Researcher: The target is a PH domain-containing protein from Mycobacterium.

Target sequence: MRCAQWEHGGRVVRHDRAATTDGGSSVVEEDVVVRLDTAQPDQPVGVHFGRHAAIYLLERDDPQFAAWLAVLQRSLDEGTPVRFAYAVAGPRLTLVEPAD

Starting minibinder: SLYIINAYAEPKELDGKTLYPVSYIGDDGQYYWVLVVRDNKTGELTAKAYDRYDDEVDADFEVYQDGNYLEIYVYEN

Here is the predicted structure of the unmutated complex.
Amino acid sequence: MRCAQWEHGGRVVRHDRAATTDGGSSVVEEDVVVRLDTAQPDQPVGVHFGRHAAIYLLERDDPQFAAWLAVLQRSLDEGTPVRFAYAVAGPRLTLVEPAD
Amino acid sequence: SLYIINAYAEPKELDGKTLYPVSYIGDDGQYYWVLVVRDNKTGELTAKAYDRYDDEVDADFEVYQDGNYLEIYVYEN
């Protein structure tokens, strides 16, 4: 169903002070990796999942970087699902593990 | 600066709210996040943007929603 929220005046959010959502909450998702952006070594790895529009980041200085990148690379290569987590305040990856 | 995001965002239910995370690429070439949150009781939408360091970006937003499809205007201050 296509909701005609466009006709509702087109503006719904103005409050940068309405950050009452606690950034410490974690969200857990499951998906398959479809792209890894690794070419810029001074940037985090950009992780694209097939069903998620956000681009998640794996920081290169994370103690788990090598282990988590290997899981993500396997998902890209084999089409296998990954369980991943991120904090609500920003989609930096805080957990990566095989979903199977 | 103005950034426009058009995305089908997979919703996530959390504590009476529905979350719609999406991303844009800033003029600096870095990924930024926009988290749109719907209060399921009131239907109110709020949005915040974050940089790679989890610091809030000073911006205003217009959010248009059709199901899980979002069109978001990010007015960076």
């Amino acid at each position: 169903m296509r909701c005609a929220q466009w006709e509702h005046g087109g503006r719904v959010v103005r409050h940068d002070r309405a950050a009452t959502t606690d950034g410490g909450s974690s969200v857990v998702e499951e998906d398959v990796v479809v792209r890894l952006d690794t070419a810029q070594p001074d940037q985090p790895v950009g992780v694209h999942f097939g069903r998620h529009a956000a681009i998640y980041l794996l920081e290169r200085d994370d103690p788990q970087f090598a282990a988590w990148l290997a899981v993500l690379q396997r998902s890209l290569d084999e089409g296998t699902p990954v369980r991943f987590a991120y904090a609500v305040a920003g989609p930096r990856l805080t957990l990566v593990e095989p979903a199977d | 600066s103005l950034y426009i995001i058009n995305a089908y965002a997979e919703p996530k239910e959390l504590d009476g709210k529905t979350l719609y995370p999406v991303s844009y690429i800033g003029d600096d070439g870095q990924y930024y996040w926009v988290l749109v949150v719907r209060d399921n009781k009131t239907g109110e939408l709020t949005a915040k943007a974050y940089d790679r360091y989890d610091d809030e970006v000073d911006a205003d937003f217009e959010v248009y929603q059709d199901g899980n499809y979002l069109e978001i205007y990010v007015y960076e201050n």

Modeller: All structures and effects here come from comparing computed predictions, not from measurements.

Researcher: What happens on changing the binder's serine 23 to tryptophan, glutamate 56 to arginine and glutamate 71 to tyrosine?

Modeller: Computed binding goes down sharply, and the mutant has no reliable placement. Ser23, on strand 3, originally fits against target Ala54 and Ile55 and hydrogen bonds to the Ile55 backbone. Tryptophan may be too bulky there, though the other mutations could contribute.

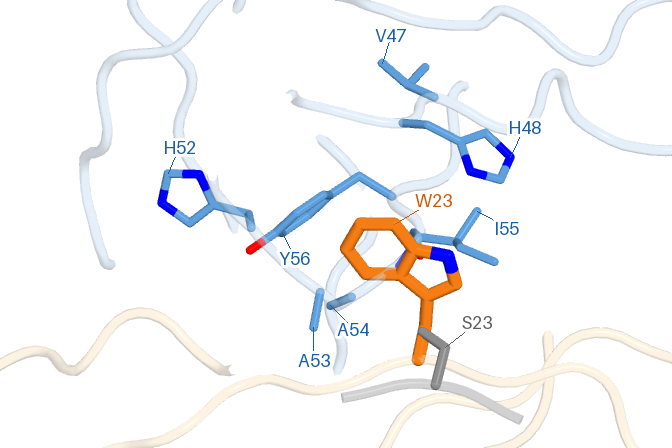
Serine 23 to tryptophan, overlaid on the earlier pose near target Ala54 and Ile55, with the old side chain gray, the new orange and target residues blue. In every panel, a dashed line is a polar contact in that particular model; only those that persist from model to model count as bonds in the text.

Researcher: And tyrosine 8 to methionine, alanine 47 to glycine and glutamate 56 to aspartate?

Modeller: Predicted affinity is about the same, so the starting design stays. All three original residues only graze the target, which may explain the tolerance, although binder Lys12 loses its hydrogen bond to the target's Val28 backbone.

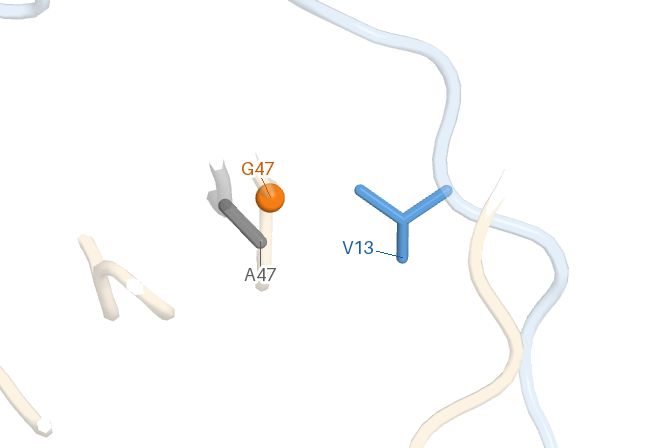
Alanine 47 to glycine, beside target Val13.

Researcher: What about valine 22 to phenylalanine, tryptophan 33 to aspartate and aspartate 54 to asparagine?

Modeller: The predicted effect is strongly negative, with no dependable pose. Trp33, on strand 4, had covered target Ala54 and Pro91, while the binder's loop residue Asp54 paired with target Arg92. Putting a charge on that nonpolar patch is a plausible cost, but it isn't isolated.

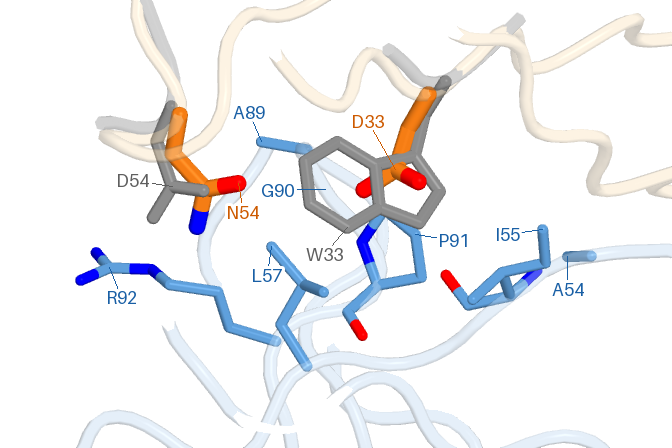
Tryptophan 33 to aspartate and aspartate 54 to asparagine, overlaid on the earlier pose near target Ala54, Pro91 and Arg92.

Researcher: Valine 22 to isoleucine with leucine 35 to valine?

Modeller: This mutant underperforms in silico, and its placement is uncertain. Leu35, on strand 4, had rested against target Val88, which a shorter valine may struggle to reach.

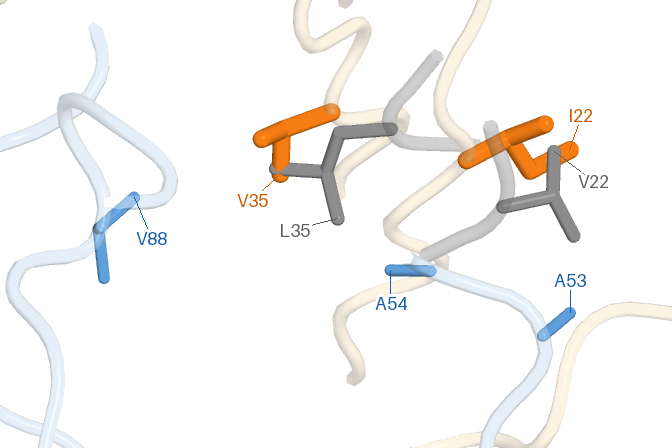
Leucine 35 to valine and valine 22 to isoleucine, with target Ala53, Ala54 and Val88.

Researcher: Lysine 12 to histidine with proline 21 to methionine?

Modeller: Predicted affinity is lower, again without a trustworthy pose. Lys12, on strand 2, had stretched along target Val27 and Glu29 and bonded to the Val28 backbone. Histidine may lack that reach, though methionine could also disturb the fit.

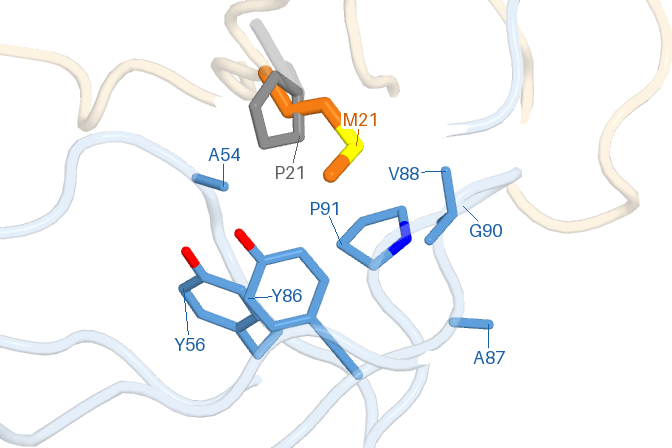
Proline 21 to methionine, near target Ala54, Tyr56 and Tyr86.

Researcher: Tyrosine 8 to serine with tyrosine 31 to valine?

Modeller: Computed binding goes up sharply, making this the best design so far. Val31, on strand 4, keeps the nonpolar contacts with target Ile55 and Leu57 but gives up tyrosine's hydrogen bond to target Asp37. Position 8 still only brushes target Ala53. The pose shifts, and binder Glu62 meets target Ala4. The gain may come from that repositioning, and neither mutation can take sole credit.

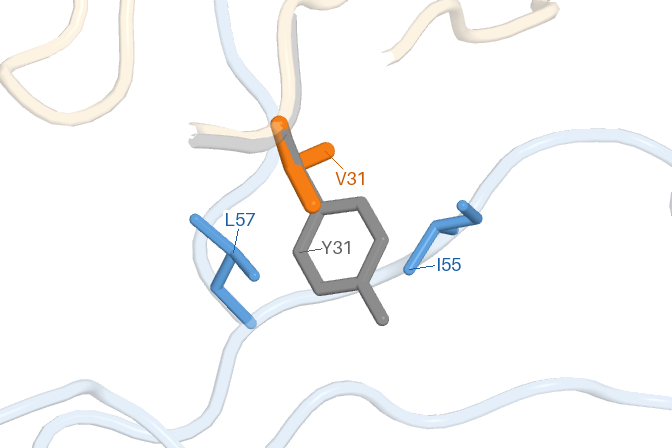
Tyrosine 31 to valine by target Ile55 and Leu57, with the old binder overlaid on the new pose.

Researcher: From there, valine 22 to phenylalanine, valine 31 to tyrosine and tryptophan 33 to phenylalanine?

Modeller: Predicted affinity is higher, and this becomes the best design so far. Phe22 settles against target Ala53, which valine hardly reached. The restored Tyr31 hydrogen bonds to target Asp37 and His48. Phe33 loses tryptophan's bond to the target's Val88 backbone but still covers its Ala54, Tyr56, Tyr86, Gly90 and Pro91, suggesting the smaller ring suffices. Binder Asp54 also gains a bond to the target's Arg92 backbone.

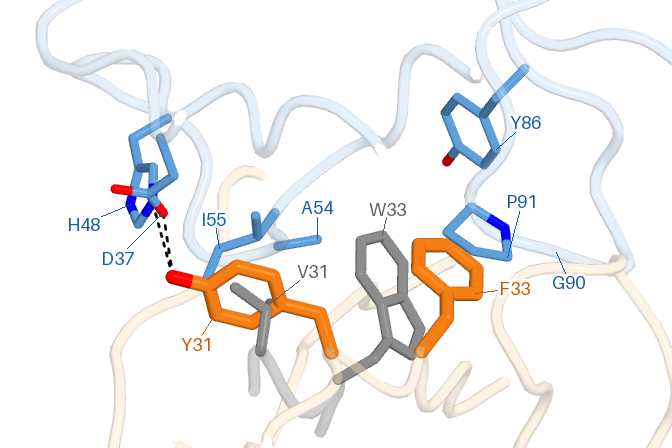
Tryptophan 33 to phenylalanine and valine 31 to tyrosine, with target Asp37, His48, Tyr86 and Pro91.

Researcher: How about leucine 35 to histidine and alanine 47 to glycine?

Modeller: Computed binding goes down a long way. His35 still touches target Val88 and even bonds to its backbone, but binder Glu10 and Glu62 lose contact with target His52 and Ala4, respectively. Gly47 appeared in an earlier neutral mutant, so suspicion falls on placing polar histidine against a nonpolar side chain.

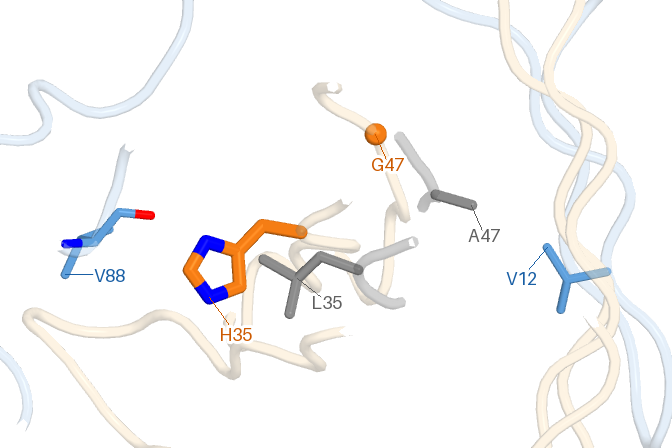
Leucine 35 to histidine and alanine 47 to glycine, with target Val12 and Val88.

Researcher: Glutamate 10 to leucine with leucine 19 to glycine?

Modeller: Predicted affinity is much lower. Leu10, in a loop, stays against target Arg51 and His52 but cannot form the salt bridge to Arg51. The pose moves, and binder Lys12 and Tyr31 lose hydrogen bonds. Leu19 made only glancing contacts, but flexible glycine may loosen strand 3.

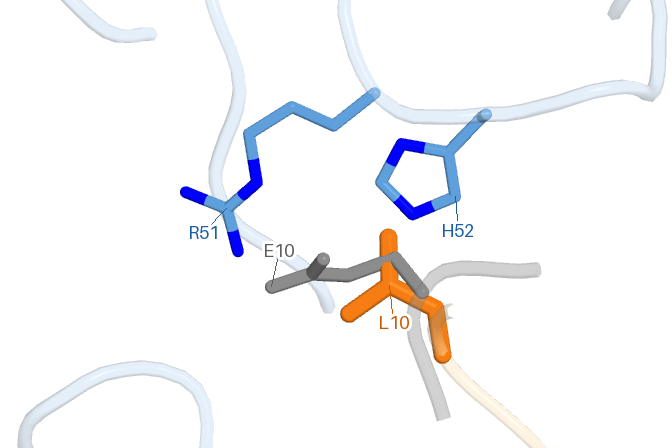
Glutamate 10 to leucine, beside target Arg51 and His52.

Researcher: Serine 23 to leucine, lysine 48 to isoleucine and aspartate 54 to glutamine?

Modeller: The mutant badly underperforms in silico and cannot be placed with confidence. Leucine lacks Ser23's small size and hydrogen-bonding hydroxyl, while glutamine may spoil Asp54's fit against target Gly90 and Arg92. Either could matter.

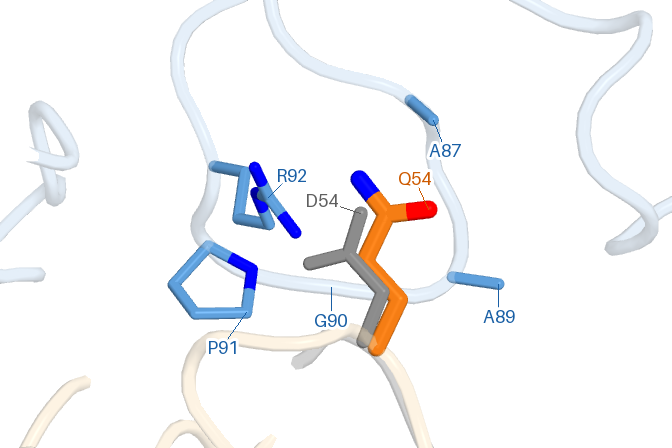
Aspartate 54 to glutamine, overlaid on the earlier pose near target Gly90 and Arg92.

Researcher: Glutamate 10 to leucine with phenylalanine 33 to arginine?

Modeller: The predicted effect is strongly negative, and no convincing pose emerges. Besides removing the partner of target Arg51, this puts a charge where Phe33 covered a largely nonpolar patch, probably a poor match.

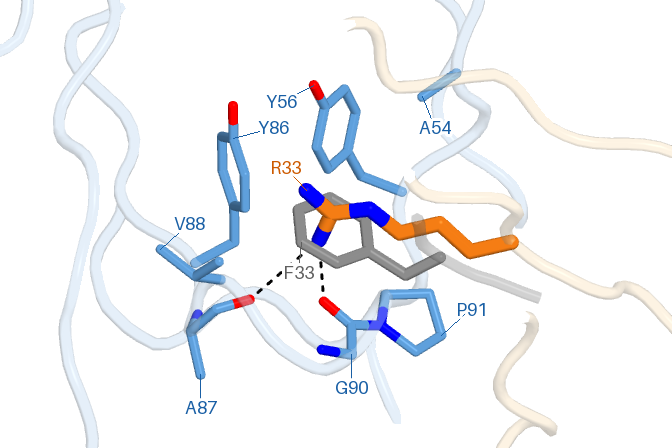
Phenylalanine 33 to arginine, among target Ala54, Tyr56, Tyr86 and Pro91.

Researcher: What do glycine 43 to leucine and arginine 52 to aspartate do?

Modeller: Computed binding goes down steeply. The binder's loop residue Arg52 had leaned on target Pro44 and formed a salt bridge with target Glu59. Aspartate scarcely reaches either and may repel the glutamate. Position 43 makes no lasting contact either way, so the charge reversal is the likelier cause.

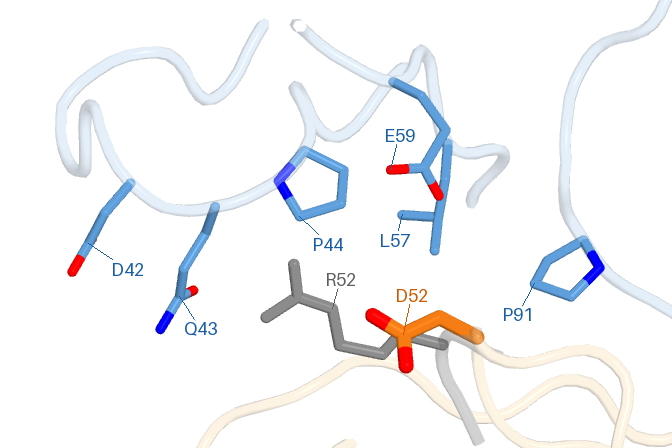
Arginine 52 to aspartate, near target Pro44 and Glu59.

Researcher: Phenylalanine 22 to arginine, glutamate 62 to phenylalanine and valine 63 to serine?

Modeller: Predicted affinity is far lower. Arg22 still meets target Ala53, but on strand 6, position 62 leaves target Cys3 and Ala4 for Val12, Val13 and Arg14, and Ser63 bonds to target Val13 and His15. In the shifted pose, binder Lys12 loses its hydrogen bond and Phe33 loses target Tyr56. The new contacts apparently don't compensate.

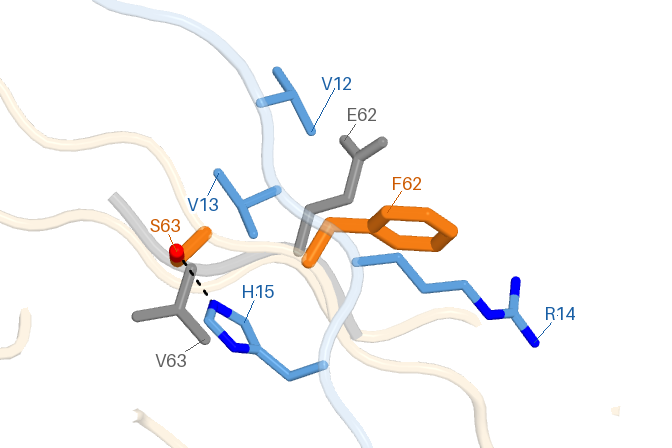
Glutamate 62 to phenylalanine and valine 63 to serine by target Val12 through His15, with the old binder overlaid on the new pose.

Researcher: Glutamate 10 to leucine, glutamate 44 to aspartate and aspartate 54 to glycine?

Modeller: This underperforms in silico by a wide margin. Leu10 loses target Arg51, Gly54 loses target Arg92, and position 44 stays off the interface. The binder shifts, breaking Tyr31's bond to target His48. Releasing both loops together may be the problem.

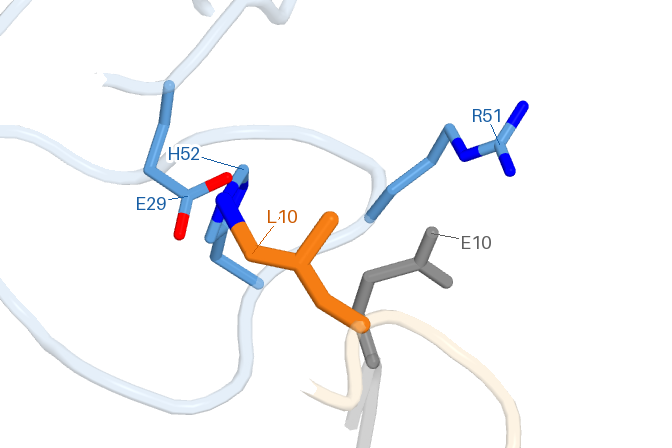
Glutamate 10 to leucine, with target Glu29, Arg51 and His52.

Researcher: Threonine 46 to histidine, tyrosine 64 to serine and asparagine 77 to phenylalanine?

Modeller: Computed binding goes down greatly. These positions touch the target faintly at most, so their own contacts don't explain it. The pose does move, and binder Tyr31 again loses its bond to target His48.

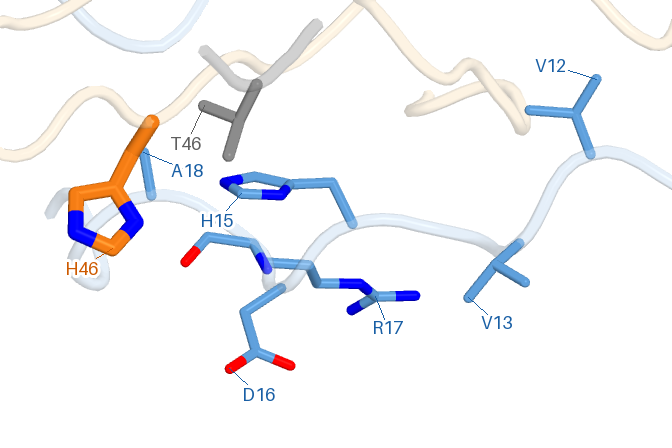
Threonine 46 to histidine, near target His15 through Ala18.

Researcher: Serine 8 to tyrosine, glutamate 10 to leucine and lysine 48 to tyrosine?

Modeller: The predicted effect is roughly neutral, so the mutations aren't kept. Leu10 gives up the salt bridge but remains against target Arg51 and His52, Tyr48 reaches target Ala19, and Tyr8 skims target Ala53. Either the bridge is dispensable or the other changes offset its loss.

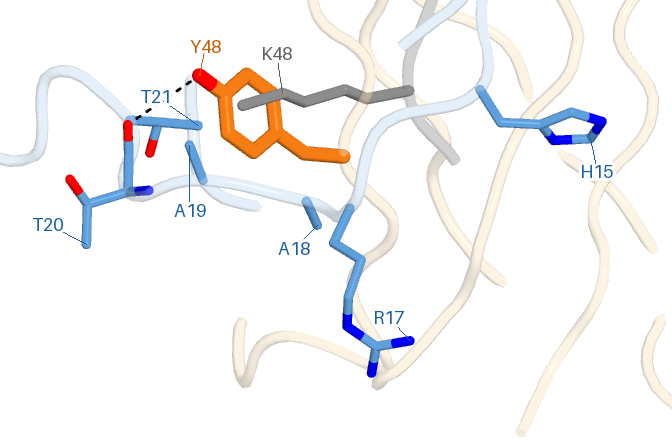
Lysine 48 to tyrosine, near target Ala19 and Thr21.

Researcher: Glycine 43 to valine, leucine 45 to alanine and tyrosine 50 to tryptophan?

Modeller: Predicted affinity is much lower. Tyr50, on strand 5, had lain across target Ala89 and Gly90, whereas tryptophan keeps only Ala89. The other two positions make little contact. The pose changes and binder Tyr31 loses target His48 and Leu57, so the damage may be partly indirect.

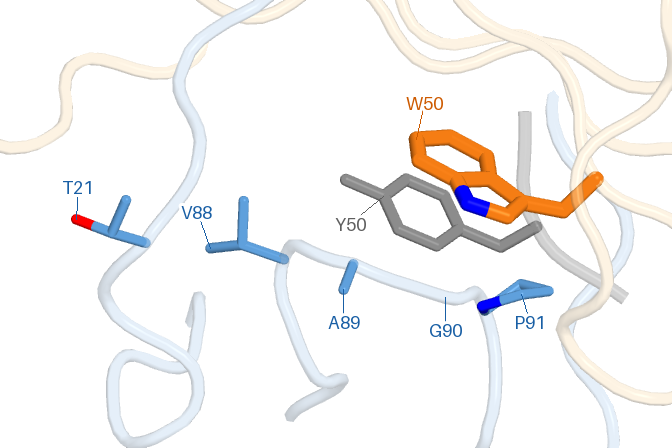
Tyrosine 50 to tryptophan, beside target Ala89 and Gly90.

Researcher: Glycine 29 to tyrosine, phenylalanine 33 to glutamine and aspartate 60 to isoleucine?

Modeller: The predicted effect is heavily negative. Gln33 bonds to the target's Gly90 backbone but no longer covers its Ala54, Tyr56 or Tyr86. Neither of the other new residues holds a contact, which suggests that a hydrogen bond is a poor substitute for the ring.

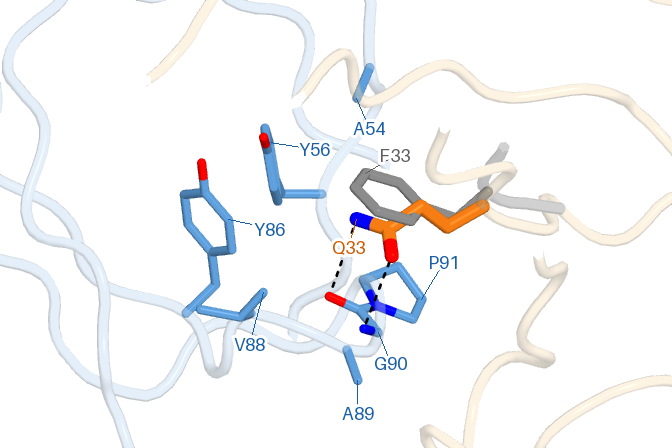
Phenylalanine 33 to glutamine, with target Tyr56, Tyr86 and Gly90.

Researcher: Proline 21 to methionine, phenylalanine 33 to tryptophan and threonine 46 to tyrosine?

Modeller: Computed binding goes down sharply. Met21 takes over target Ala54 and Tyr86, Trp33 moves toward target Ile55 and Leu57, and Tyr46 meets target Trp6. Binder Glu10 loses its salt bridge and Lys12 its hydrogen bond. Tryptophan was accommodated earlier, so competition with methionine for one patch is a possible cause.

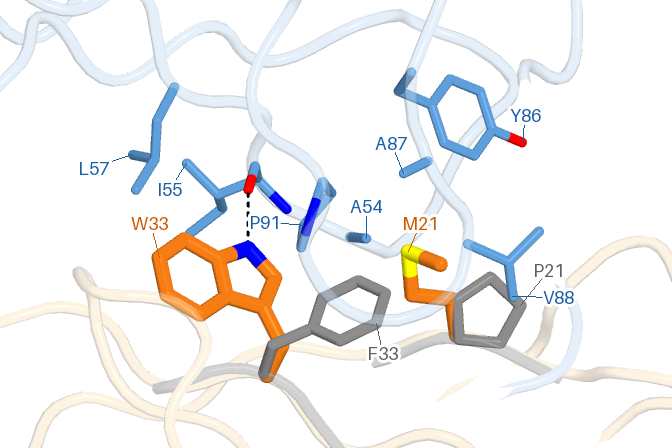
Phenylalanine 33 to tryptophan and proline 21 to methionine by target Ala54, Leu57 and Tyr86, with the old binder overlaid on the new pose.

Researcher: Which design is best overall?

Modeller: The one carrying tyrosine 8 to serine, valine 22 to phenylalanine and tryptophan 33 to phenylalanine, with Tyr31 restored. Its predicted affinity is far higher than the starting design's, and its interface is modelled with confidence.

Final sequence: SLYIINASAEPKELDGKTLYPFSYIGDDGQYYFVLVVRDNKTGELTAKAYDRYDDEVDADFEVYQDGNYLEIYVYEN

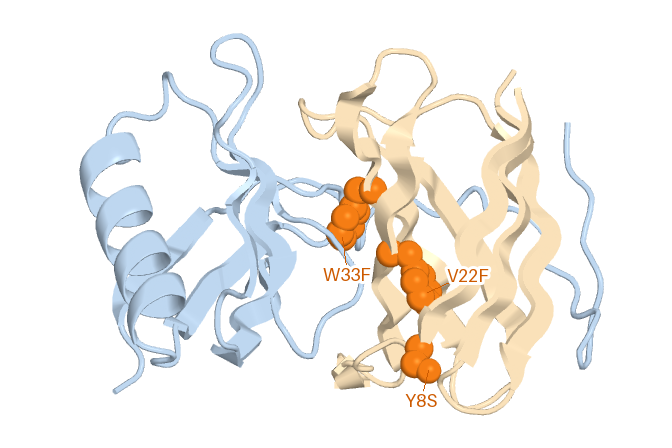
The final complex, with the target pale blue, the binder pale orange and side chains that differ from the start as orange spheres.

Researcher: What does this target want from a binder?

Modeller: The predictions favor an aromatic center: Phe33 on the target's Ala54, Tyr56, Tyr86, Gly90 and Pro91, flanked by Phe22 on target Ala53, Leu35 on target Val88 and Tyr50 on target Ala89 and Gly90. Position 31 should cover target Ile55 and Leu57. Valine and tyrosine both do, and tyrosine adds hydrogen bonds. Position 23 appears to suit a small side chain that bonds to the target's backbone.

Around that center, they favor Arg52 opposite target Glu59, Asp54 beside target Arg92 and Lys12 reaching the target's Val28 backbone. Glu10 pairs with target Arg51 but seems replaceable in some settings.

Because the mutations came in groups, these preferences are inferences. The predictions argue against charged or strongly polar residues at 33, histidine or valine at 35, bulk at 23, an acid at 52, and new peripheral contacts gained at the expense of established ones.